Mutations in a minibinder against a Pelagibius DUF4440 protein

The target was a DUF4440 domain-containing protein from Pelagibius.

Target sequence: MNAETEIAEVLYTLEARLMDPLVRCSPSVVDGLLSDDFVEFGSSGRVYDKAIMIEALRQDPGFDGPRTIINFKALELSSLVVLVTYRIRETGTIRSSIWRSNGEYWEMVFHQGTRSASG

Starting minibinder sequence: QFTFELNIGFIYAFRLERADKKMKKILLKALKFFYNEKKVSKKDYEESKKQLKSDEFRKRIEKAFEKGLLVDVIFIKNENGKLRILIIPFKAN

In silico complex, binder last:
Amino acid sequence: MNAETEIAEVLYTLEARLMDPLVRCSPSVVDGLLSDDFVEFGSSGRVYDKAIMIEALRQDPGFDGPRTIINFKALELSSLVVLVTYRIRETGTIRSSIWRSNGEYWEMVFHQGTRSASG
Amino acid sequence: QFTFELNIGFIYAFRLERADKKMKKILLKALKFFYNEKKVSKKDYEESKKQLKSDEFRKRIEKAFEKGLLVDVIFIKNENGKLRILIIPFKAN
Repeated sequence: MNAETEIAEVLYTLEARLMDPLVRCSPSVVDGLLSDDFVEFGSSGRVYDKAIMIEALRQDPGFDGPRTIINFKALELSSLVVLVTYRIRETGTIRSSIWRSNGEYWEMVFHQGTRSASG
Repeated sequence: QFTFELNIGFIYAFRLERADKKMKKILLKALKFFYNEKKVSKKDYEESKKQLKSDEFRKRIEKAFEKGLLVDVIFIKNENGKLRILIIPFKAN
């Protein structure tokens, strides 16, 4: 069993969960997936901290359609810190996240969405 | 340091409340459903069934609960790969 492959699969799963409307409308679940120092730069230019993100997701969970992760890549920055990058097929946006583990579980520390240059 | 690229064919998540016979029964029923729906091969079905019944699987979940963590069990399959069963612990608020 390849430990690096398992880490990539776990992080893919956690990203997919954060895109699931049922998760997004559940503040306690989102709270467990984001670090207390979480920051996001949204594709619209809005900046979110953890509290702002939880409320934003509760208000607009994304029941308007599917969001499919493609081109998912995971790059280990250190033994407990991983950079992931991917695209969302339906919106064309390019995404990056930094995940940090404490040895027991992973939390998202940072997320950035960027509009595709091809528009 | 590593880089991986994944193409996922399906993913299903189960939030667990316990590590007991009821948990195992639910997961085995889900696995059987995926097999009957032809989402997983017979080989993957049999291997996954052994994994779900194993002491290792149960003990990993029990360890997470003892630490006060939430646990999801994930069935995930790459388009070109076999079915994987992941145990994902995460923080309880």

All structures and binding outcomes described here came from computational prediction, and none was measured.

The first step, binder Ile88 to Asn, was predicted to be severely damaging relative to the starting design, which served as the reference. Ile88, on the binder's third strand, had packed against the target's helical residues Val10 and Leu14, whereas the variant could not be placed reliably on the target. A polar amide probably made a poor partner for these two hydrophobic side chains.

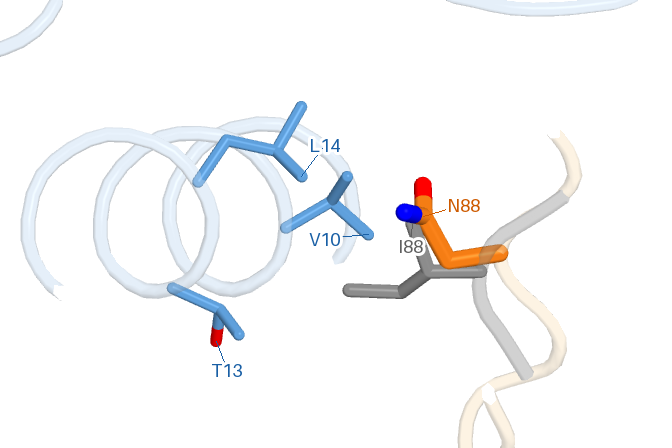
Binder Ile88 to Asn beside target Val10, Thr13 and Leu14, with the old side chain in gray, the new one in orange and target residues in blue. In every panel, a dashed line is a polar contact in that particular model; the text goes by what most predictions agree on, which may be fewer bonds.

Changing binder Ile11 to Val gave a design inferior by the score. This first-strand residue had only grazed target Thr13 and Ala16, and valine made similarly faint contact with Tyr12 and Thr13. The lost methyl group may have mattered, but such light contacts offered little explanation.

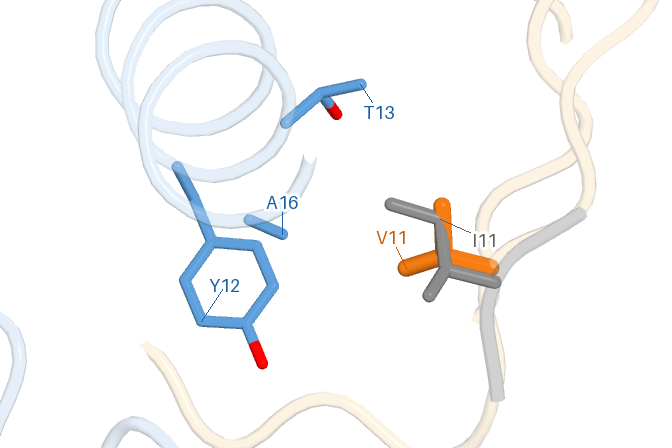
Binder Ile11 to Val, with target Tyr12, Thr13 and Ala16.

Binder Phe4 to Tyr was predicted to be tolerated, scoring about level with the reference. In the N-terminal loop, tyrosine kept phenylalanine's packing on target Ala8 and added Thr5, while elsewhere binder Arg60 lost its salt bridge to target Glu6. The site apparently had room for a hydroxyl without profiting from it, and the mutation was not kept.

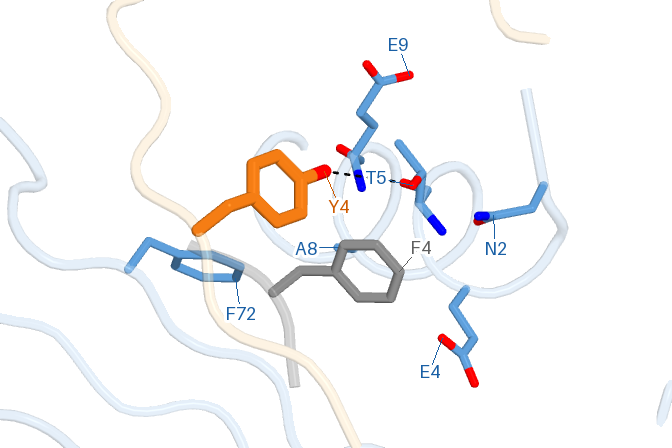
Binder Phe4 to Tyr among target residues including Thr5 and Ala8.

The next step combined binder Leu69 to Gln with Arg84 to His and was far inferior by the score. Leu69, in a loop, had rested on target Tyr105. Arg84, on the third strand, had packed against target Met1 and Glu9 and formed a salt bridge with the latter. No dependable binding arrangement emerged for the variant. Glutamine is more polar than leucine, and histidine is shorter than arginine and mostly neutral, so either could have been responsible.

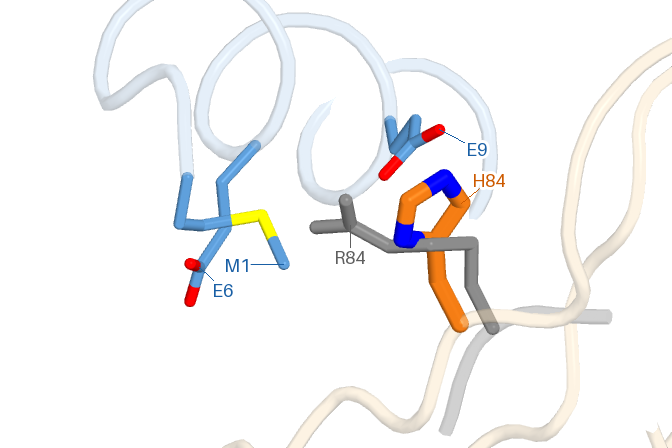
Binder Arg84 to His, overlaid on the earlier design's pose, with target Met1, Glu6 and Glu9.

Binder Lys67 to Glu, together with Asn93 to Gln, was predicted to be damaging. Lys67, on the third helix, had packed against target Glu104 and formed a salt bridge with it; the mutation put two negative charges close together instead. At the C-terminus, Gln93 turned faint contacts with target Ser28 and Asp31 into firmer packing and a hydrogen bond to Asp31. Binder Glu5 also gained contact with target Lys73. The charge reversal plausibly outweighed these gains, though it was not tested alone.

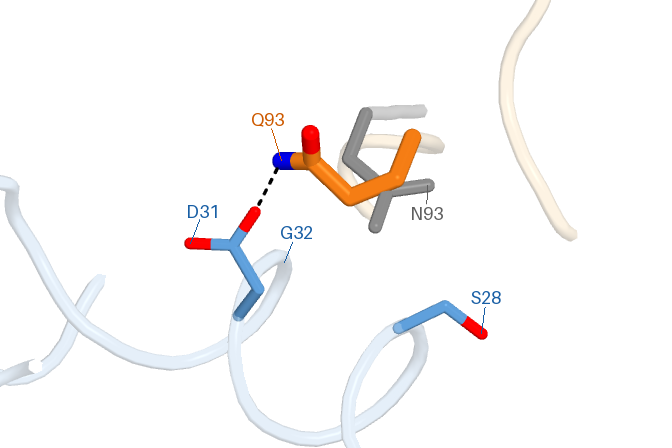
Binder Asn93 to Gln, with target Ser28, Asp31 and Gly32.

A large drop in the score followed binder Asp72 to Trp and Lys91 to Tyr. Asp72, on the second strand, had formed a salt bridge with target Arg17. Lys91, in the C-terminal loop, had formed one with target Asp36 and packed on Tyr105, although it also lay near the like-charged Lys50. The variant's position on the target was uncertain. Replacing both charges with neutral aromatic rings probably removed useful attraction, but their shares could not be separated.

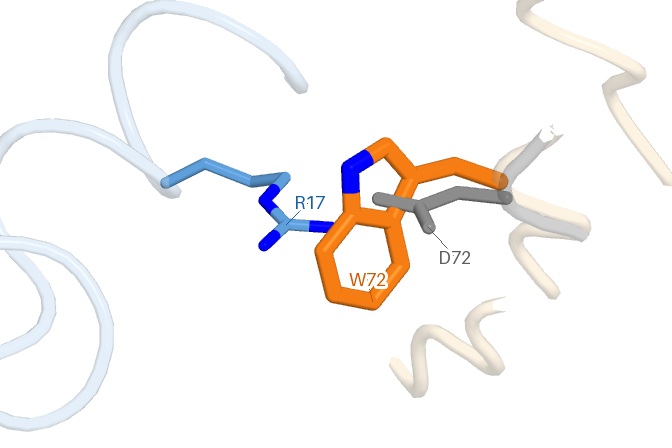
Binder Asp72 to Trp, superimposed on the earlier design's pose, with target Arg17.

With binder Ile74 changed to Gly and Pro89 to Val, the design was inferior by the score. Ile74, on the second strand, had packed on target Thr13, and glycine held no lasting contact. On the third strand, Val89 packed on target Tyr105, where proline had only brushed that residue and Glu104. Binder Glu5 and Ile76 gained contacts with target Lys73 and Glu9, respectively, and the backbone of binder Ile8 hydrogen-bonded to target Tyr12. Lost packing and glycine's poor fit in strands may have outweighed these additions, though Val89 could also have contributed.

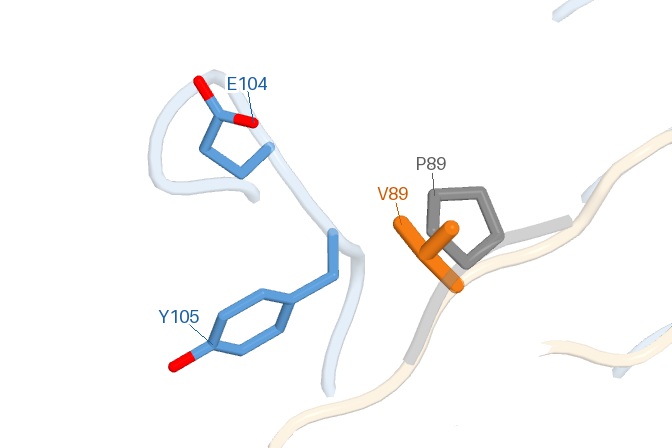
Binder Pro89 to Val, with target Glu104 and Tyr105.

Binder Ile88 to Phe, paired with Lys91 to His, was predicted to be highly damaging. The modelling produced no trustworthy complex to compare with the old contacts, those of Ile88 with target Val10 and Leu14 and of Lys91 with target Asp36 and Tyr105. Phenylalanine is hydrophobic but may have been too bulky for the site, while histidine would largely give up the positive charge. Either could account for the result.

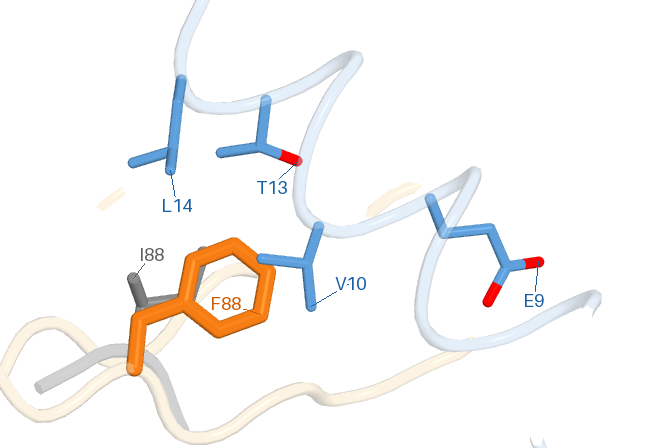
Binder Ile88 to Phe, laid over the earlier design's pose, with target Glu9, Val10, Thr13 and Leu14.

The step that changed binder Phe4 to Leu and Arg84 to Gly was also far inferior by the score. Phe4 had touched target Ala8, and Arg84 had engaged target Met1 and Glu9, but the variant had no well-defined placement. Glycine removed the entire charged side chain from a strand. Since both replacements of Arg84 accompanied large losses, it was the stronger suspect, although losing the aromatic ring at position 4 might have mattered too.

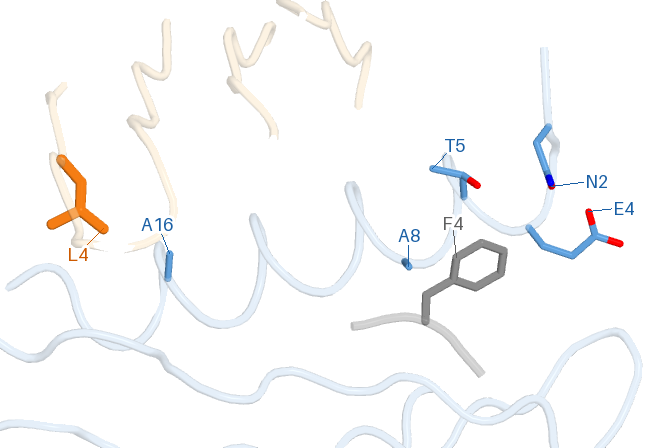
Binder Phe4 to Leu, overlaid on the earlier design's pose, near target Glu4, Thr5 and Ala8.

Introducing binder Lys67 to Tyr and Leu69 to Phe was predicted to do severe damage. The original residues had held the target's loop through a salt bridge to Glu104 and packing on Tyr105. With two aromatic rings in their place, the binder could not be positioned with confidence. Lost charge pairing, crowding or both were plausible causes.

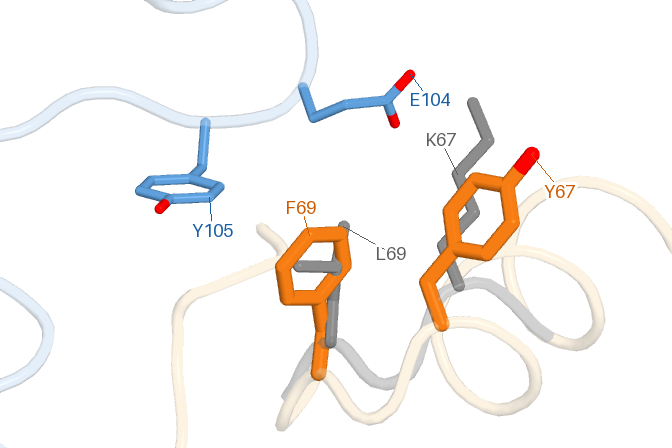
Binder Lys67 to Tyr and Leu69 to Phe, with target Glu104 and Tyr105.

Binder Ile8 to Leu was predicted to be advantageous, and this variant became the reference. Isoleucine, in the N-terminal loop, had packed on target Tyr12, whereas leucine made no persistent target contact. The salt bridge from binder Arg60 to target Glu6 also disappeared. These contacts did not explain the gain; moving the side chain's branch point away from the backbone may have suited the loop's conformation.

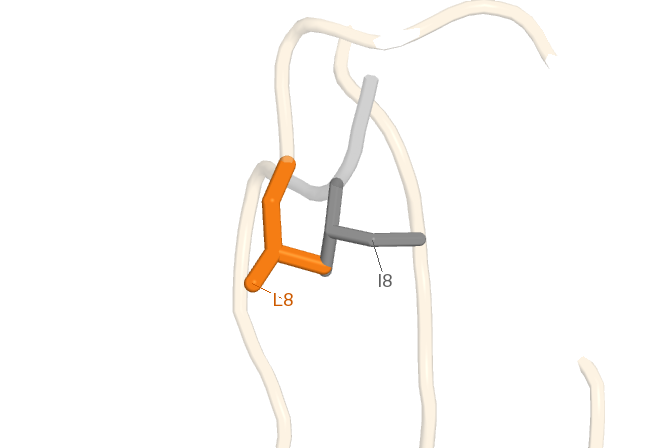
Binder Ile8 to Leu, with the old binder laid onto the new pose and no target residue close enough to draw.

Against this new reference, binder Phe2 to Leu with Lys91 to His was much inferior by the score. Near the N-terminus, Leu2 kept packing on target Thr5 and Ala8, added Glu4 and formed a backbone hydrogen bond with the backbone of Ala74. His91 still touched target Tyr105 but lacked the salt bridges that lysine made to Asp36 and, in this reference, Glu107. Binder Phe4 also lost contact with target Tyr12. The missing bridges seemed the likeliest cause, despite relief from nearby target Lys50, and this fitted both earlier replacements of Lys91.

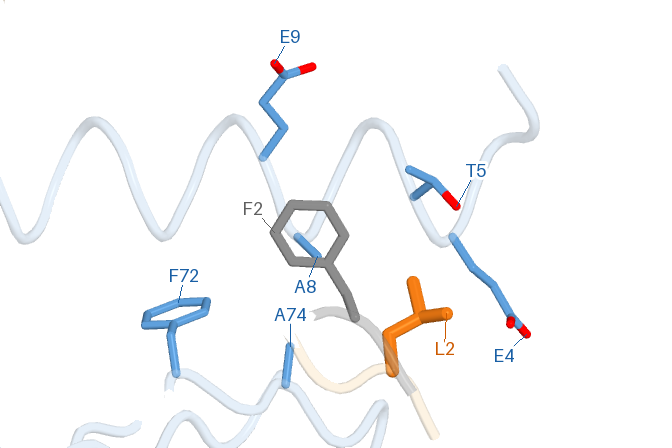
Binder Phe2 to Leu, with target Glu4, Thr5, Ala8 and Ala74.

Binder Leu6 to Tyr and Pro89 to Ile were together predicted to be strongly damaging. Leu6, in the N-terminal loop, had packed on target Tyr12, but its replacement made no stable contact. Ile89 packed on target Tyr105, as proline did in this reference. Binder Phe4 and Ile11 lost their respective contacts with target Tyr12 and Arg17, although binder Arg60 regained its bridge to target Glu6 and binder Lys91 no longer lay near target Lys50. The larger ring may have unsettled the loop, or proline's rigidity may have been useful.

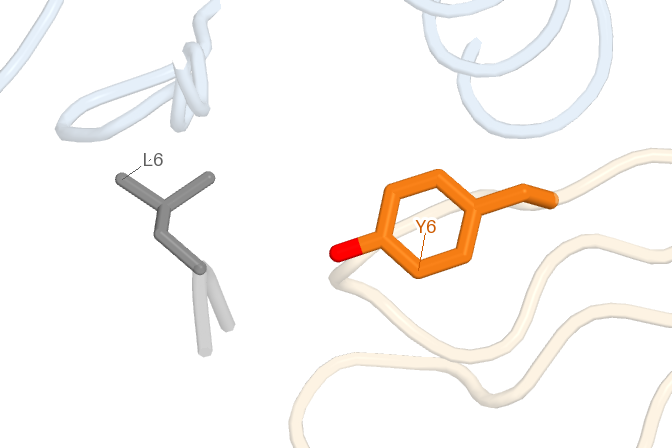
Binder Leu6 to Tyr, with the old binder superimposed on the new pose and no target residue near enough to show.

The score fell sharply for binder Leu6 to Phe combined with Leu69 to Ile. Phe6 retained contact with target Tyr12, but Ile69 packed on target Glu104 instead of Tyr105. Binder Phe2 moved from target Thr5 to Glu4, and binder Phe4 from target Tyr12 to Thr5. Binder Ile11 lost contact with target Arg17, while binder Arg15 came close to that same positive residue. These rearrangements suggested that shape mattered at one or both mutated positions even when hydrophobic character was preserved.

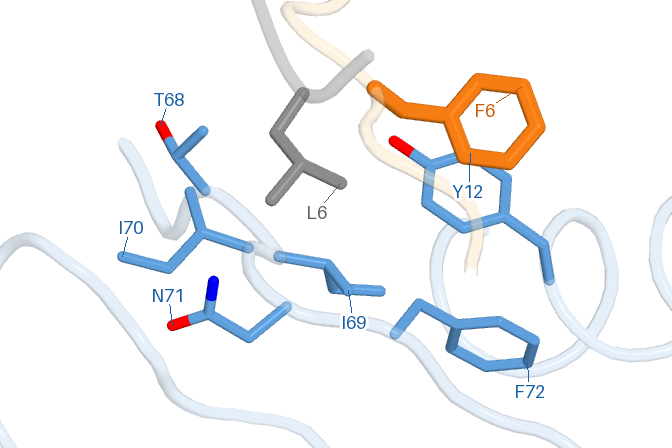
Binder Leu6 to Phe beside target Tyr12 and the stretch from Thr68 to Phe72.

Binder Glu5 to Asn with Ile76 to Met was superior by the score, and both mutations passed into the reference. Neither residue at loop position 5 contacted the target consistently. On the second strand, Ile76 had packed on target Tyr12 and Thr13, whereas Met76 packed only on Tyr12, and the binder shifted. Binder Arg60 recovered its bridge to target Glu6, binder Asn78 hydrogen-bonded to target Glu9, and binder Leu86 gained packing on target Val10. Binder Phe2, Phe4 and Ile11 lost contacts with target Ala8, Tyr12 and Arg17, respectively. Flexible methionine may have allowed a better fit along the target helix, although removing a negative charge could also have helped.

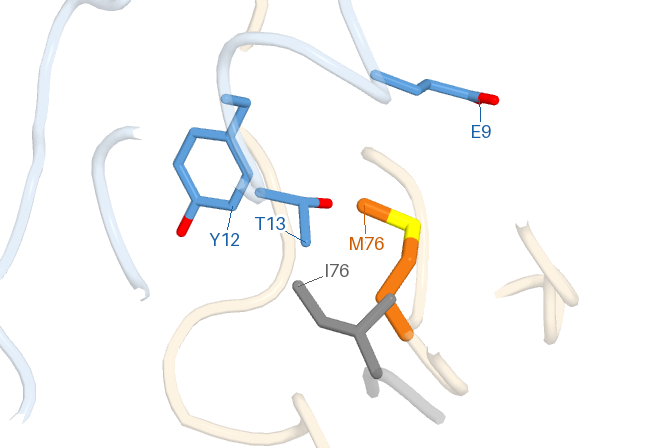
Binder Ile76 to Met, with target Glu9, Tyr12 and Thr13.

Changing binder Leu70 to Ile and Phe90 to Ile was predicted to be advantageous, and the pair was carried forward into the reference. Position 70, on the second strand, had no sustained target contact before or after. On the third strand, Phe90 had only skimmed target Gly32, Leu33 and Tyr105, while Ile90 packed on Gly32. Binder Arg15 gained packing on target Val29, and binder Lys91 on target Glu107. A smaller side chain may have settled more closely against the glycine, and isoleucine's preference for strands could have helped at either position.

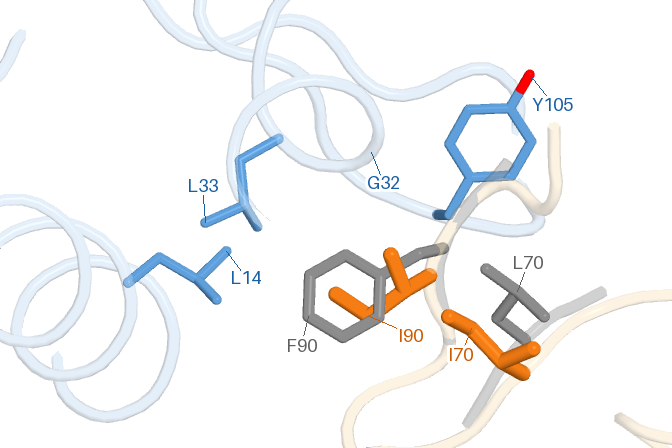
Binder Leu70 to Ile and Phe90 to Ile, with target Leu14, Gly32, Leu33 and Tyr105.

Binder Gln1 to Gly with Asp72 to Trp was far inferior by the score, leaving the reference unchanged. The terminal Gln1 had no regular target contact in this reference, whereas Asp72 formed its salt bridge with target Arg17. The variant yielded no reliable bound arrangement. Trp72 had now accompanied two large losses with different partner mutations, suggesting that the lost charge or added bulk was responsible.

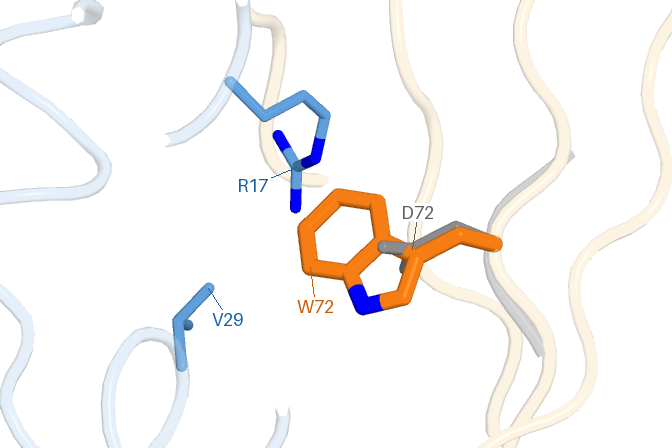
Binder Asp72 to Trp, overlaid on the earlier design's pose, with target Arg17 and Val29.

The best design overall carried Glu5 to Asn, Ile8 to Leu, Leu70 to Ile, Ile76 to Met and Phe90 to Ile. It was far superior to the starting design by the score, and its interface was predicted with confidence.

Final minibinder sequence: QFTFNLNLGFIYAFRLERADKKMKKILLKALKFFYNEKKVSKKDYEESKKQLKSDEFRKRIEKAFEKGLIVDVIFMKNENGKLRILIIPIKAN

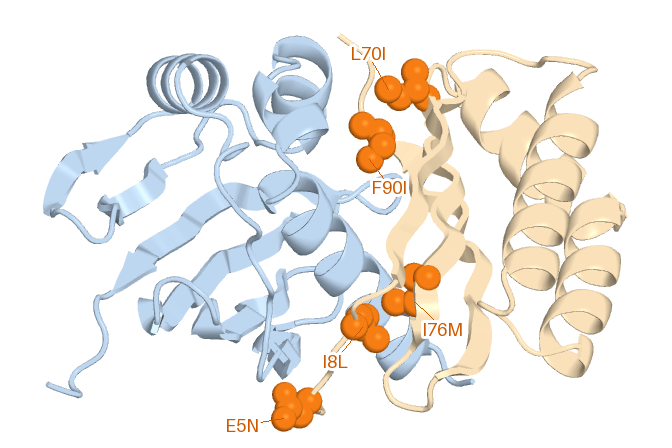
The final complex, with the target in pale blue, the binder in pale orange and side chains that differ from the start as orange spheres.

The predictions favored aliphatic side chains along the target's N-terminal helix. The clearest case was binder Ile88, which finally packed on target Val10, Thr13 and Leu14. Binder Leu86 covered target Glu9 and Val10, binder Ile74 met target Thr13, and binder Leu6, Leu8, Ile11 and Met76 gathered around target Tyr12. Beyond that helix, the favored arrangement placed binder Leu69 on target Tyr105 and binder Ile90 on target Gly32.

Around this packing, the predictions favored complementary charges: binder Asp72 for target Arg17, Arg84 for target Glu9, Lys67 for target Glu104, and Lys91 for target Asp36 and Glu107. Every variant that replaced one of these scored lower, though each carried a second mutation. The bridge from binder Arg60 to target Glu6 seemed more dispensable. The predictions argued against a polar residue at binder position 88 and, less directly, against glycine at 74 or 84 and aromatic rings at 6, 67, 69, 72, 88 or 91. The predicted gains came from modest changes that left those four charged binder residues and Ile88 in place.